Designing a minibinder for RNA polymerase subunit omega

The target is DNA-directed RNA polymerase subunit omega from Bacillota.

Target sequence: MLYPSTNELMTKVDSRYTLVVAVAKRARQLIDGNEPKVKAPSLKPVSIATHEIVEDVVTYTPAVEEKDRKVNE

Starting binder: SLERRKIAKNKRKLERILSKSPDSFLKVLKRLAKKAEGDTKLMINLAIGAFENIERKGGPDAKEMKLTIAEAVAIIVAGADDDVAEVLDQ

Predicted structure:
């Protein structure tokens, strides 16, 4: 069984396009020297990035939407 | 760094292939996926599906999204084994 699977990754993002772009951006950060946030079975940046997304450690609530959370008043 | 230079080379090659035709770009992505393993292969297969969806739907952002896929694949390939990137030279 391959982990994370496509199905598991797609629960974290809204499209294949978004997933590919998110993984690539995170992989670029890891290439640039940012510290991994999970233990992954591989040191390859793509593998670390996919595991980070499935573990939900790099995609927190966007600051703008969190800040603009409207209370219905 | 050496990996940043690999990304730039891969991006240039992929963008040139994309500029020739969408079919040429898809053929290259499929060859990359065939050579790749693990999470790299998974991401390239997802990139293929995303590209095909953009081609089918079109729209005002299609060109930018295709270029973004090319850059994403360039980064993904730069972090893979060297034999994967060699596909871009064929």
């Amino acid at each position: 069984m391959l982990y994370p699977s496509t199905n598991e990754l797609m629960t974290k993002v809204d499209s294949r396009y978004t997933l590919v772009v998110a993984v690539a951006k995170r992989a670029r950060q890891l290439i640039d020297g940012n510290e991994p946030k999970v233990k992954a079975p591989s040191l390859k940046p793509v593998s670390i990035a996919t595991h980070e997304i499935v573990e939900d450690v790099v995609t927190y609530t966007p600051a703008v939407e969190e800040k603009d959370r409207k209370v219905n008043e | 760094s050496l990996e940043r230079r690999k990304i730039a080379k891969n991006k240039r090659k992929l963008e040139r292939i994309l500029s020739k035709s969408p079919d040429s770009f898809l053929k290259v992505l499929k060859r990359l996926a065939k050579k790749a393993e693990g999470d790299t292969k998974l991401m390239i297969n997802l990139a293929i599906g995303a590209f095909e969806n953009i081609e089918r739907k079109g729209g005002p952002d299609a060109k930018e999204m295709k270029l973004t896929i090319a850059e994403a694949v360039a980064i993904i390939v730069a972090g893979a084994d060297d034999d994967v990137a060699e596909v871009l030279d064929q």

All structures and binding effects described here are computed, and none is measured.

Problem: Trial 1 changes the binder's isoleucine 69 to leucine, isoleucine 75 to glutamine and aspartate 81 to serine. How does it compare with the start?

Solution: Predicted binding is weaker, so the start remains the current lead. Leu69 adds target Val20, but polar Gln75 loses target Ala27, and uncharged Ser81 cannot keep the salt bridge to target Lys44. Either loss could be responsible.

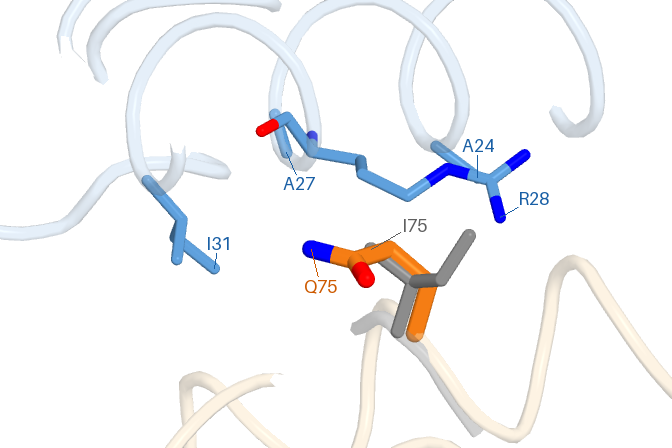
Isoleucine 75 to glutamine, with the old side chain gray, the new one orange, and target Ala24, Ala27 and Arg28 blue. Dashes in these pictures mark polar contacts in a single prediction; the discussion ignores those that don't recur across predictions.

Problem: Trial 2 changes isoleucine 69 to leucine and alanine 72 to leucine. What happens?

Solution: The calculation disfavors the pair, and the lead stands. Both leucines, on the binder's fourth helix, reach target Val20, while binder Ala47 and Thr68 lose target Val20 and Val21, respectively. The bulk at 72 may crowd its neighbors.

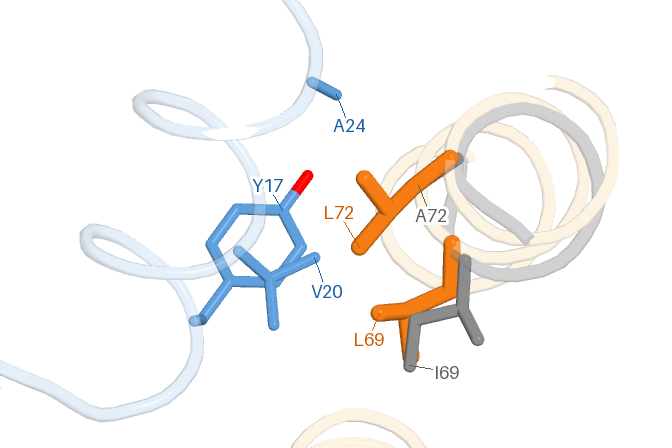
Alanine 72 to leucine and isoleucine 69 to leucine, near target Tyr17, Val20 and Ala24.

Problem: What follows in trial 3 from threonine 40 to glutamate and alanine 50 to glutamate?

Solution: Predicted affinity is higher, and both third-helix changes enter the current lead. Glu40 rests against target Val46, which threonine only grazed. Glu50 keeps alanine's contacts with target Arg16 and Tyr17 while bringing a negative charge that plausibly suits the arginine.

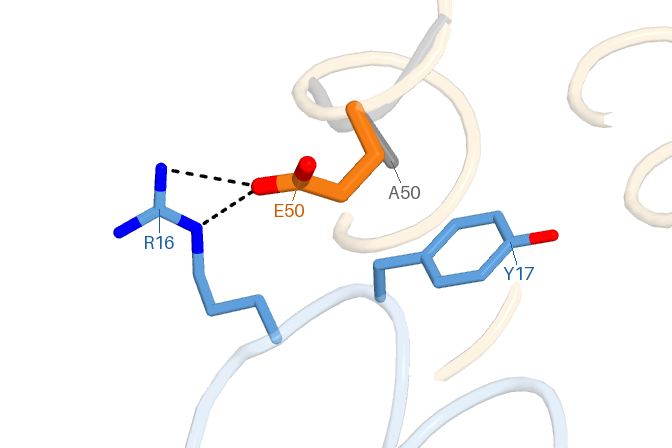
Alanine 50 to glutamate beside target Arg16 and Tyr17, with the old binder laid onto the new pose.

Problem: Trial 4 changes isoleucine 69 to glycine, alanine 72 to glutamate and aspartate 81 to leucine. How does it fare?

Solution: It is expected to be a far weaker binder and is dropped. No reliable pose emerges, so explanations are tentative. The changes remove side chains that met target Tyr17 and Lys44, and may force a charge against nonpolar target Val20 and Ala24.

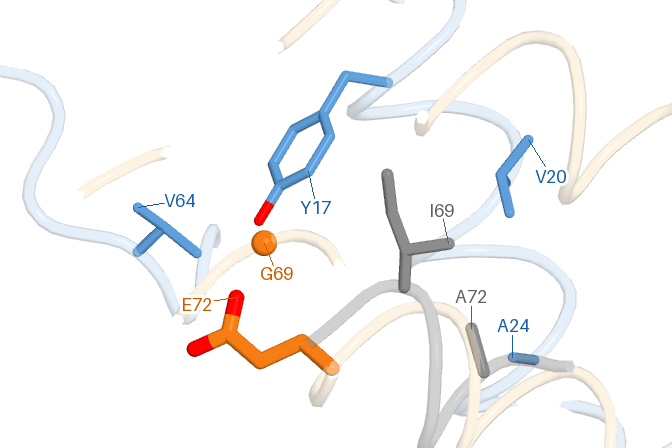
Alanine 72 to glutamate and isoleucine 69 to glycine, laid onto the earlier pose near target Tyr17, Val20 and Ala24.

Problem: Trial 5 combines arginine 4 to histidine, isoleucine 7 to valine and glutamate 64 to arginine. What is the effect?

Solution: The modelled interaction gets stronger, making this the current lead. The contacts do not explain why. On the first helix, His4 gives up a salt bridge to target Asp32 and Val7 loses target Ile31, while Arg64 on the fourth finds no steady partner.

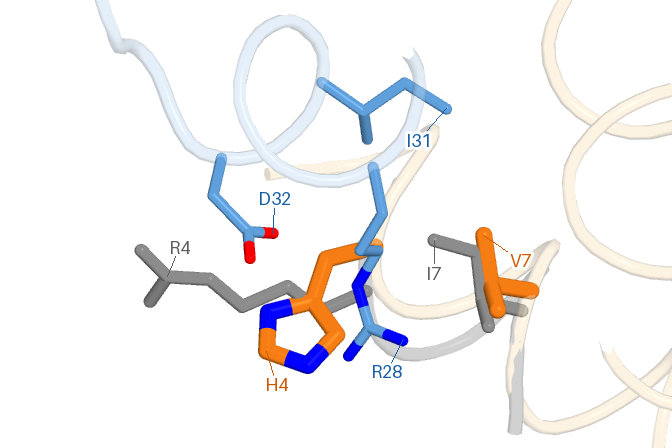
Arginine 4 to histidine and isoleucine 7 to valine, with target Arg28, Ile31 and Asp32.

Problem: How does trial 6 fare with glutamate 50 to tyrosine, threonine 68 to phenylalanine and glycine 79 to isoleucine?

Solution: Predicted affinity is much lower, and nothing is kept. In the current lead, Glu50 forms a salt bridge with target Arg16, which tyrosine cannot do. The larger side chains may also crowd the interface, though the pose is too uncertain to tell.

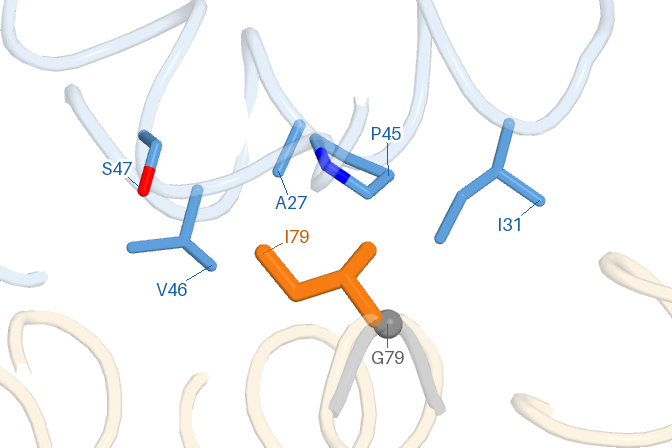
Glycine 79 to isoleucine, laid onto the earlier pose near target Ile31, Pro45 and Val46.

Problem: Trial 7 changes alanine 47 to threonine, alanine 78 to serine and aspartate 81 to glutamate. What results?

Solution: The set is disfavored by the calculation and discarded. Glu81 preserves the salt bridge to target Lys44, and Thr47, like alanine, only brushes target Val20. Ser78 loses a faint touch on target Ile31 and binder Leu46 leaves Val20, so reduced nonpolar contact may contribute.

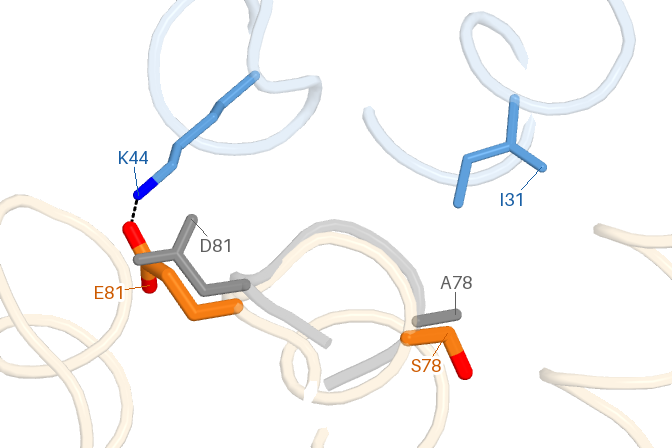
Aspartate 81 to glutamate and alanine 78 to serine, with target Ile31 and Lys44.

Problem: What do leucine 42 to histidine, glutamate 50 to lysine and isoleucine 69 to phenylalanine do in trial 8?

Solution: Predicted binding is far weaker, so the lead holds. His42 gains a hydrogen bond to target Thr6 and Phe69 adds target Val20, but Lys50 and binder Leu46 both lose target Arg16. Replacing a salt bridge with like charges is a likely cost.

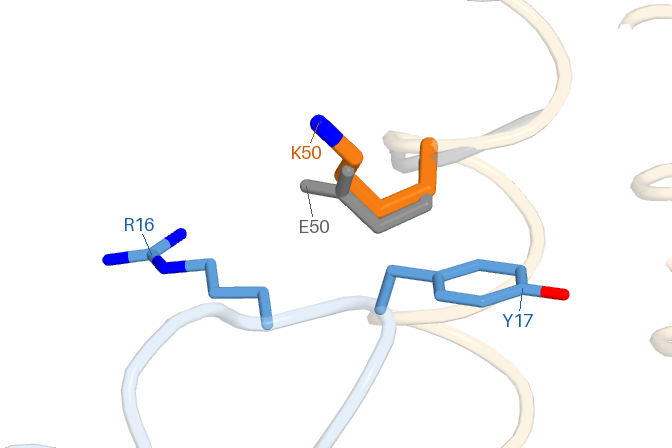
Glutamate 50 to lysine, with target Arg16 and Tyr17.

Problem: Trial 9 changes histidine 4 to threonine, glutamate 40 to threonine and methionine 65 to lysine. How does it compare?

Solution: The modelled interaction gets weaker, and the changes are dropped. Thr4 hydrogen bonds to target Asp32, but the shorter Thr40 scarcely reaches target Val46. Lys65 still meets target Tyr17, although its charge may suit that spot less than nonpolar methionine does.

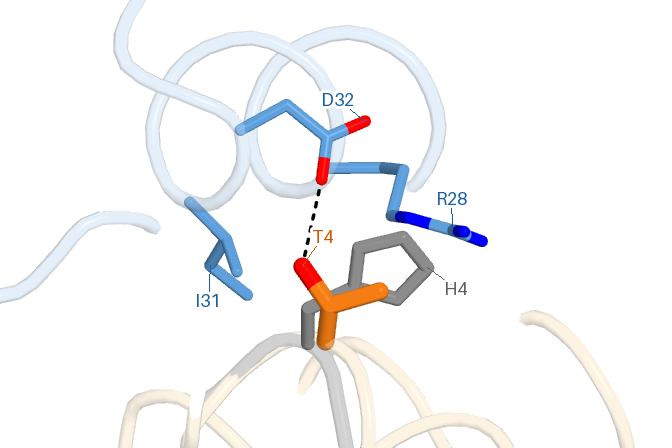
Histidine 4 to threonine, with target Arg28, Ile31 and Asp32.

Problem: Trial 10 pairs lysine 35 to alanine with methionine 65 to glutamine. What happens?

Solution: Predicted affinity is about the same, and the lead is retained. Position 35, on the second helix, has no steady target contact either way. Gln65 lies against target Tyr17 as methionine did, suggesting that a neutral chain of similar length suffices.

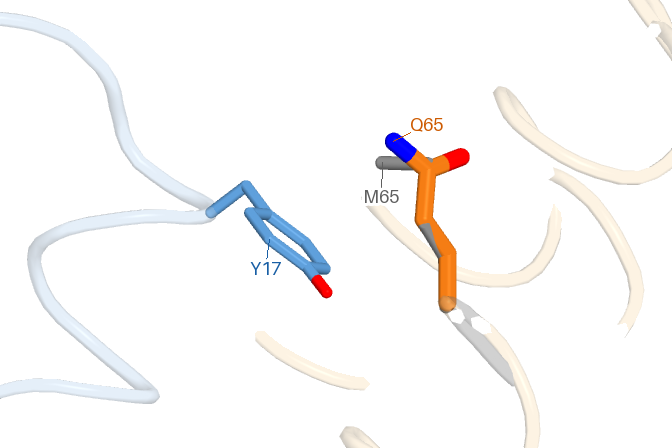
Methionine 65 to glutamine beside target Tyr17.

Problem: What comes of histidine 4 to glutamine, alanine 72 to asparagine and isoleucine 76 to glycine in trial 11?

Solution: The calculation strongly disfavors them, and none is kept. Gln4 hydrogen bonds to target Asp32, but Gly76 has no side chain to cover target Val46, and Asn72 presses a polar group against target Val20 and Ala24. Binder Glu50 also loses its salt bridge, and Ile69 its contact with target Tyr17.

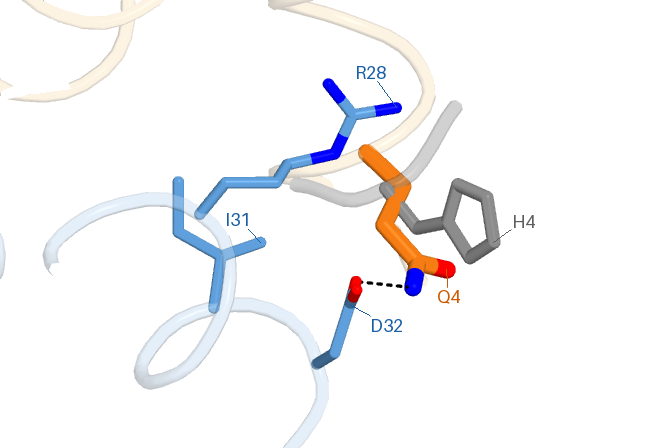
Histidine 4 to glutamine, with target Arg28, Ile31 and Asp32.

Problem: Trial 12 changes methionine 43 to leucine, isoleucine 54 to leucine and aspartate 61 to histidine. What is the effect?

Solution: This variant is expected to be a weaker binder and is set aside. Leu43 keeps target Val23 and adds Val46, while position 61 still lacks a steady partner. Leu54 loses target Tyr17, hinting that side-chain shape matters there.

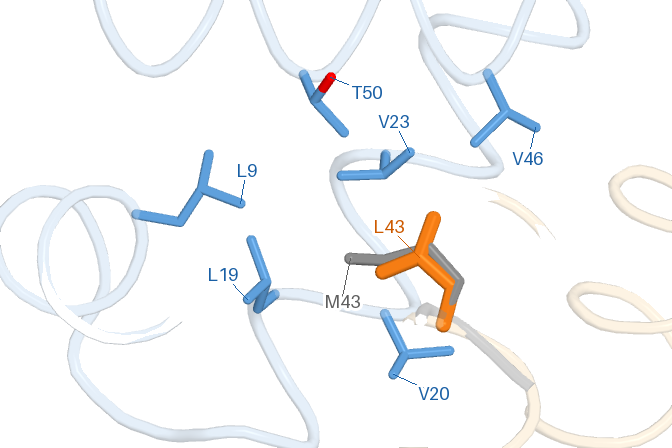
Methionine 43 to leucine among target Leu19, Val20, Val23 and Val46.

Problem: How does trial 13 fare with histidine 4 to phenylalanine and isoleucine 75 to phenylalanine?

Solution: Predicted binding is much weaker, leaving the lead in place. Phe4 only skims target Asp32. Phe75 keeps target Arg28 but loses Ala24 and Ala27, perhaps because a broad ring cannot settle where isoleucine fits.

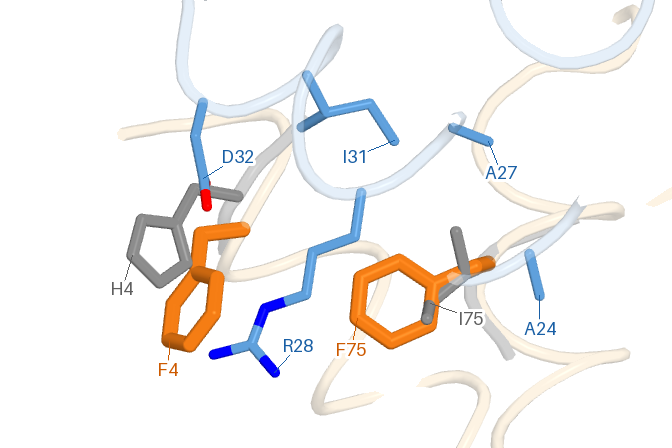
Isoleucine 75 to phenylalanine and histidine 4 to phenylalanine, with target Ala24, Ala27, Arg28 and Asp32.

Problem: Trial 14 changes glutamate 3 to phenylalanine, glutamate 40 to tryptophan and leucine 42 to tryptophan. What results?

Solution: Predicted affinity is lower, and the set is dropped. Trp42 spreads over target Met1, Leu9, Val46 and Thr50, but the pose shifts. Binder Asp39 loses target Ser47 and binder Ile75 loses target Ala27, so the new contacts may come at the expense of the existing fit.

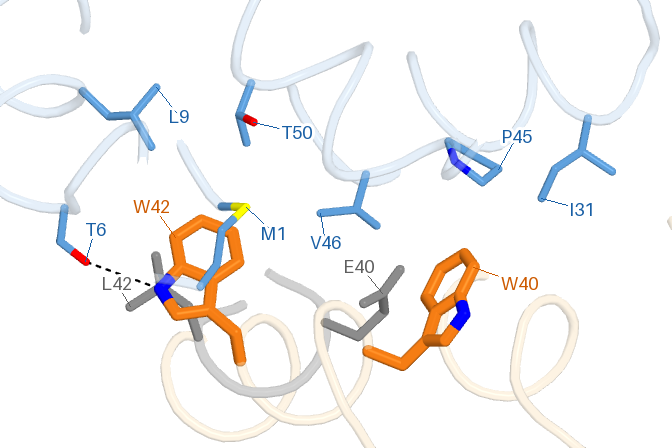
Leucine 42 to tryptophan and glutamate 40 to tryptophan, with target Met1, Thr6, Leu9, Val46 and Thr50.

Problem: What follows in trial 15 from aspartate 23 to serine, aspartate 39 to alanine and aspartate 61 to serine?

Solution: The combination is favored by the calculation and becomes the current lead. Ala39 gives up a hydrogen bond to target Ser47 but sits against both it and Val46. Ser61 reaches target Val71, while Ser23 has no steady contact. Shedding charge near these valines may help, though no change is tested alone.

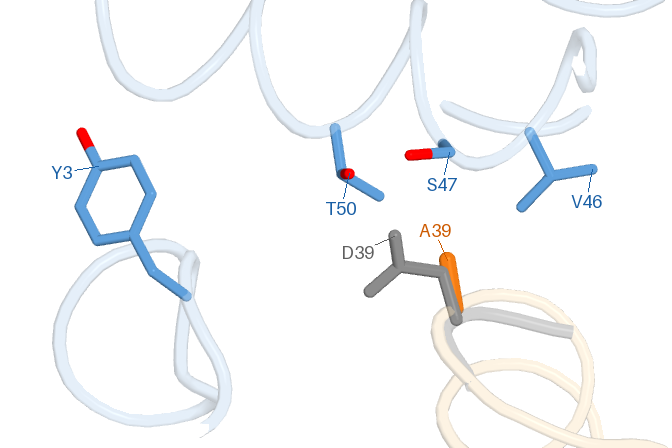
Aspartate 39 to alanine, with target Val46, Ser47 and Thr50.

Problem: Trial 16 changes histidine 4 to tyrosine and arginine 64 to glutamate. How does it compare?

Solution: The modelled interaction is essentially unchanged, and the lead stays. His4, which now hydrogen bonds to target Asp32, gives way to a tyrosine leaning on target Arg28. Position 64 goes from marginal contact to nothing steady, which may explain why reversing its charge is tolerated.

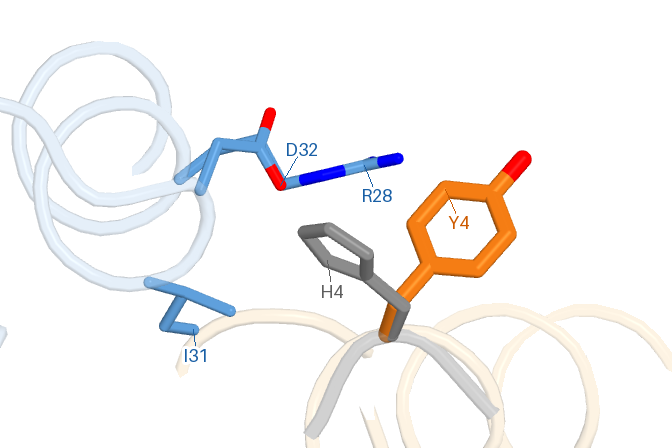
Histidine 4 to tyrosine, with target Arg28, Ile31 and Asp32.

Problem: Trial 17 combines alanine 39 to valine, glutamate 40 to glutamine and isoleucine 54 to alanine. What happens?

Solution: Predicted binding is weaker, and the changes are discarded. Val39 trades target Ser47 for Thr50, and Gln40 keeps target Val46. The short Ala54 loses target Tyr17, echoing trial 12.

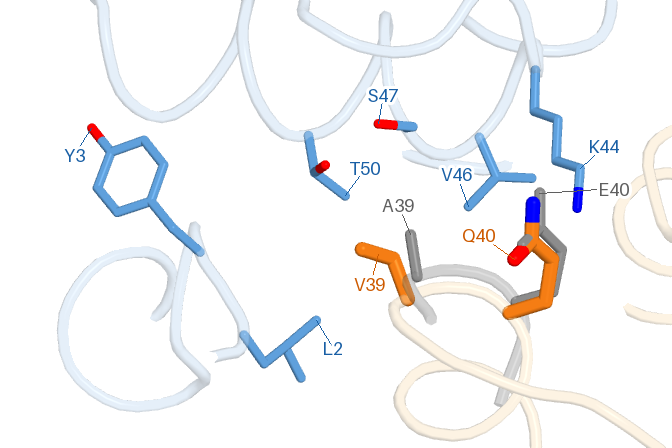
Alanine 39 to valine and glutamate 40 to glutamine, with target Val46, Ser47 and Thr50.

The best design carries the changes from trials 3, 5 and 15. Its interface is modelled with confidence, and its predicted binding is far stronger than that of the start.

Final binder: SLEHRKVAKNKRKLERILSKSPSSFLKVLKRLAKKAEGAEKLMINLAIGEFENIERKGGPSAKRMKLTIAEAVAIIVAGADDDVAEVLDQ

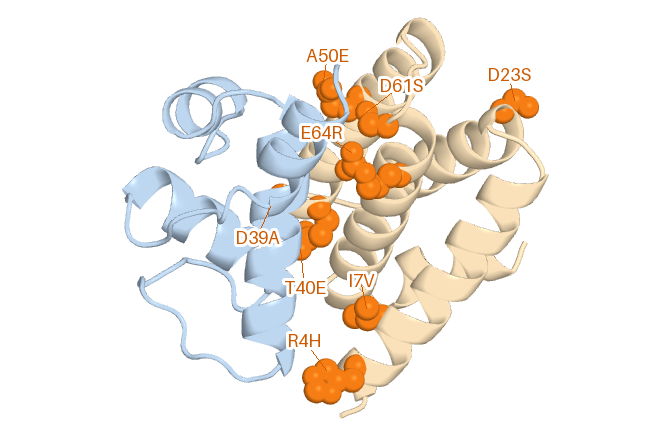
The final complex, with the target pale blue, the binder pale orange and side chains that differ from the start as orange spheres.

The predictions favor a binder with a close-fitting nonpolar center flanked by acids, although each position's role is inferred from grouped changes. Binder Met43 and Leu46 together cover target Leu19, Val20 and Val23, while binder Ile54, Met65 and Ile69 gather around target Tyr17. Binder Ile75 fits over target Ala24, Ala27 and Arg28. Target Val46 is met by the binder's small Ala39, longer Glu40 and nonpolar Ile76. The binder's acids Glu50 and Asp81 pair with target Arg16 and Lys44, respectively.

Binder positions 4, 35 and 64 appear more forgiving. The calculation disfavors designs that remove the acid at 50 or 81, enlarge Ala72, or replace isoleucine at 54, 69, 75 or 76. Extra hydrogen bonds and large aromatic rings do not raise predicted affinity in the trials where that central fit is disturbed.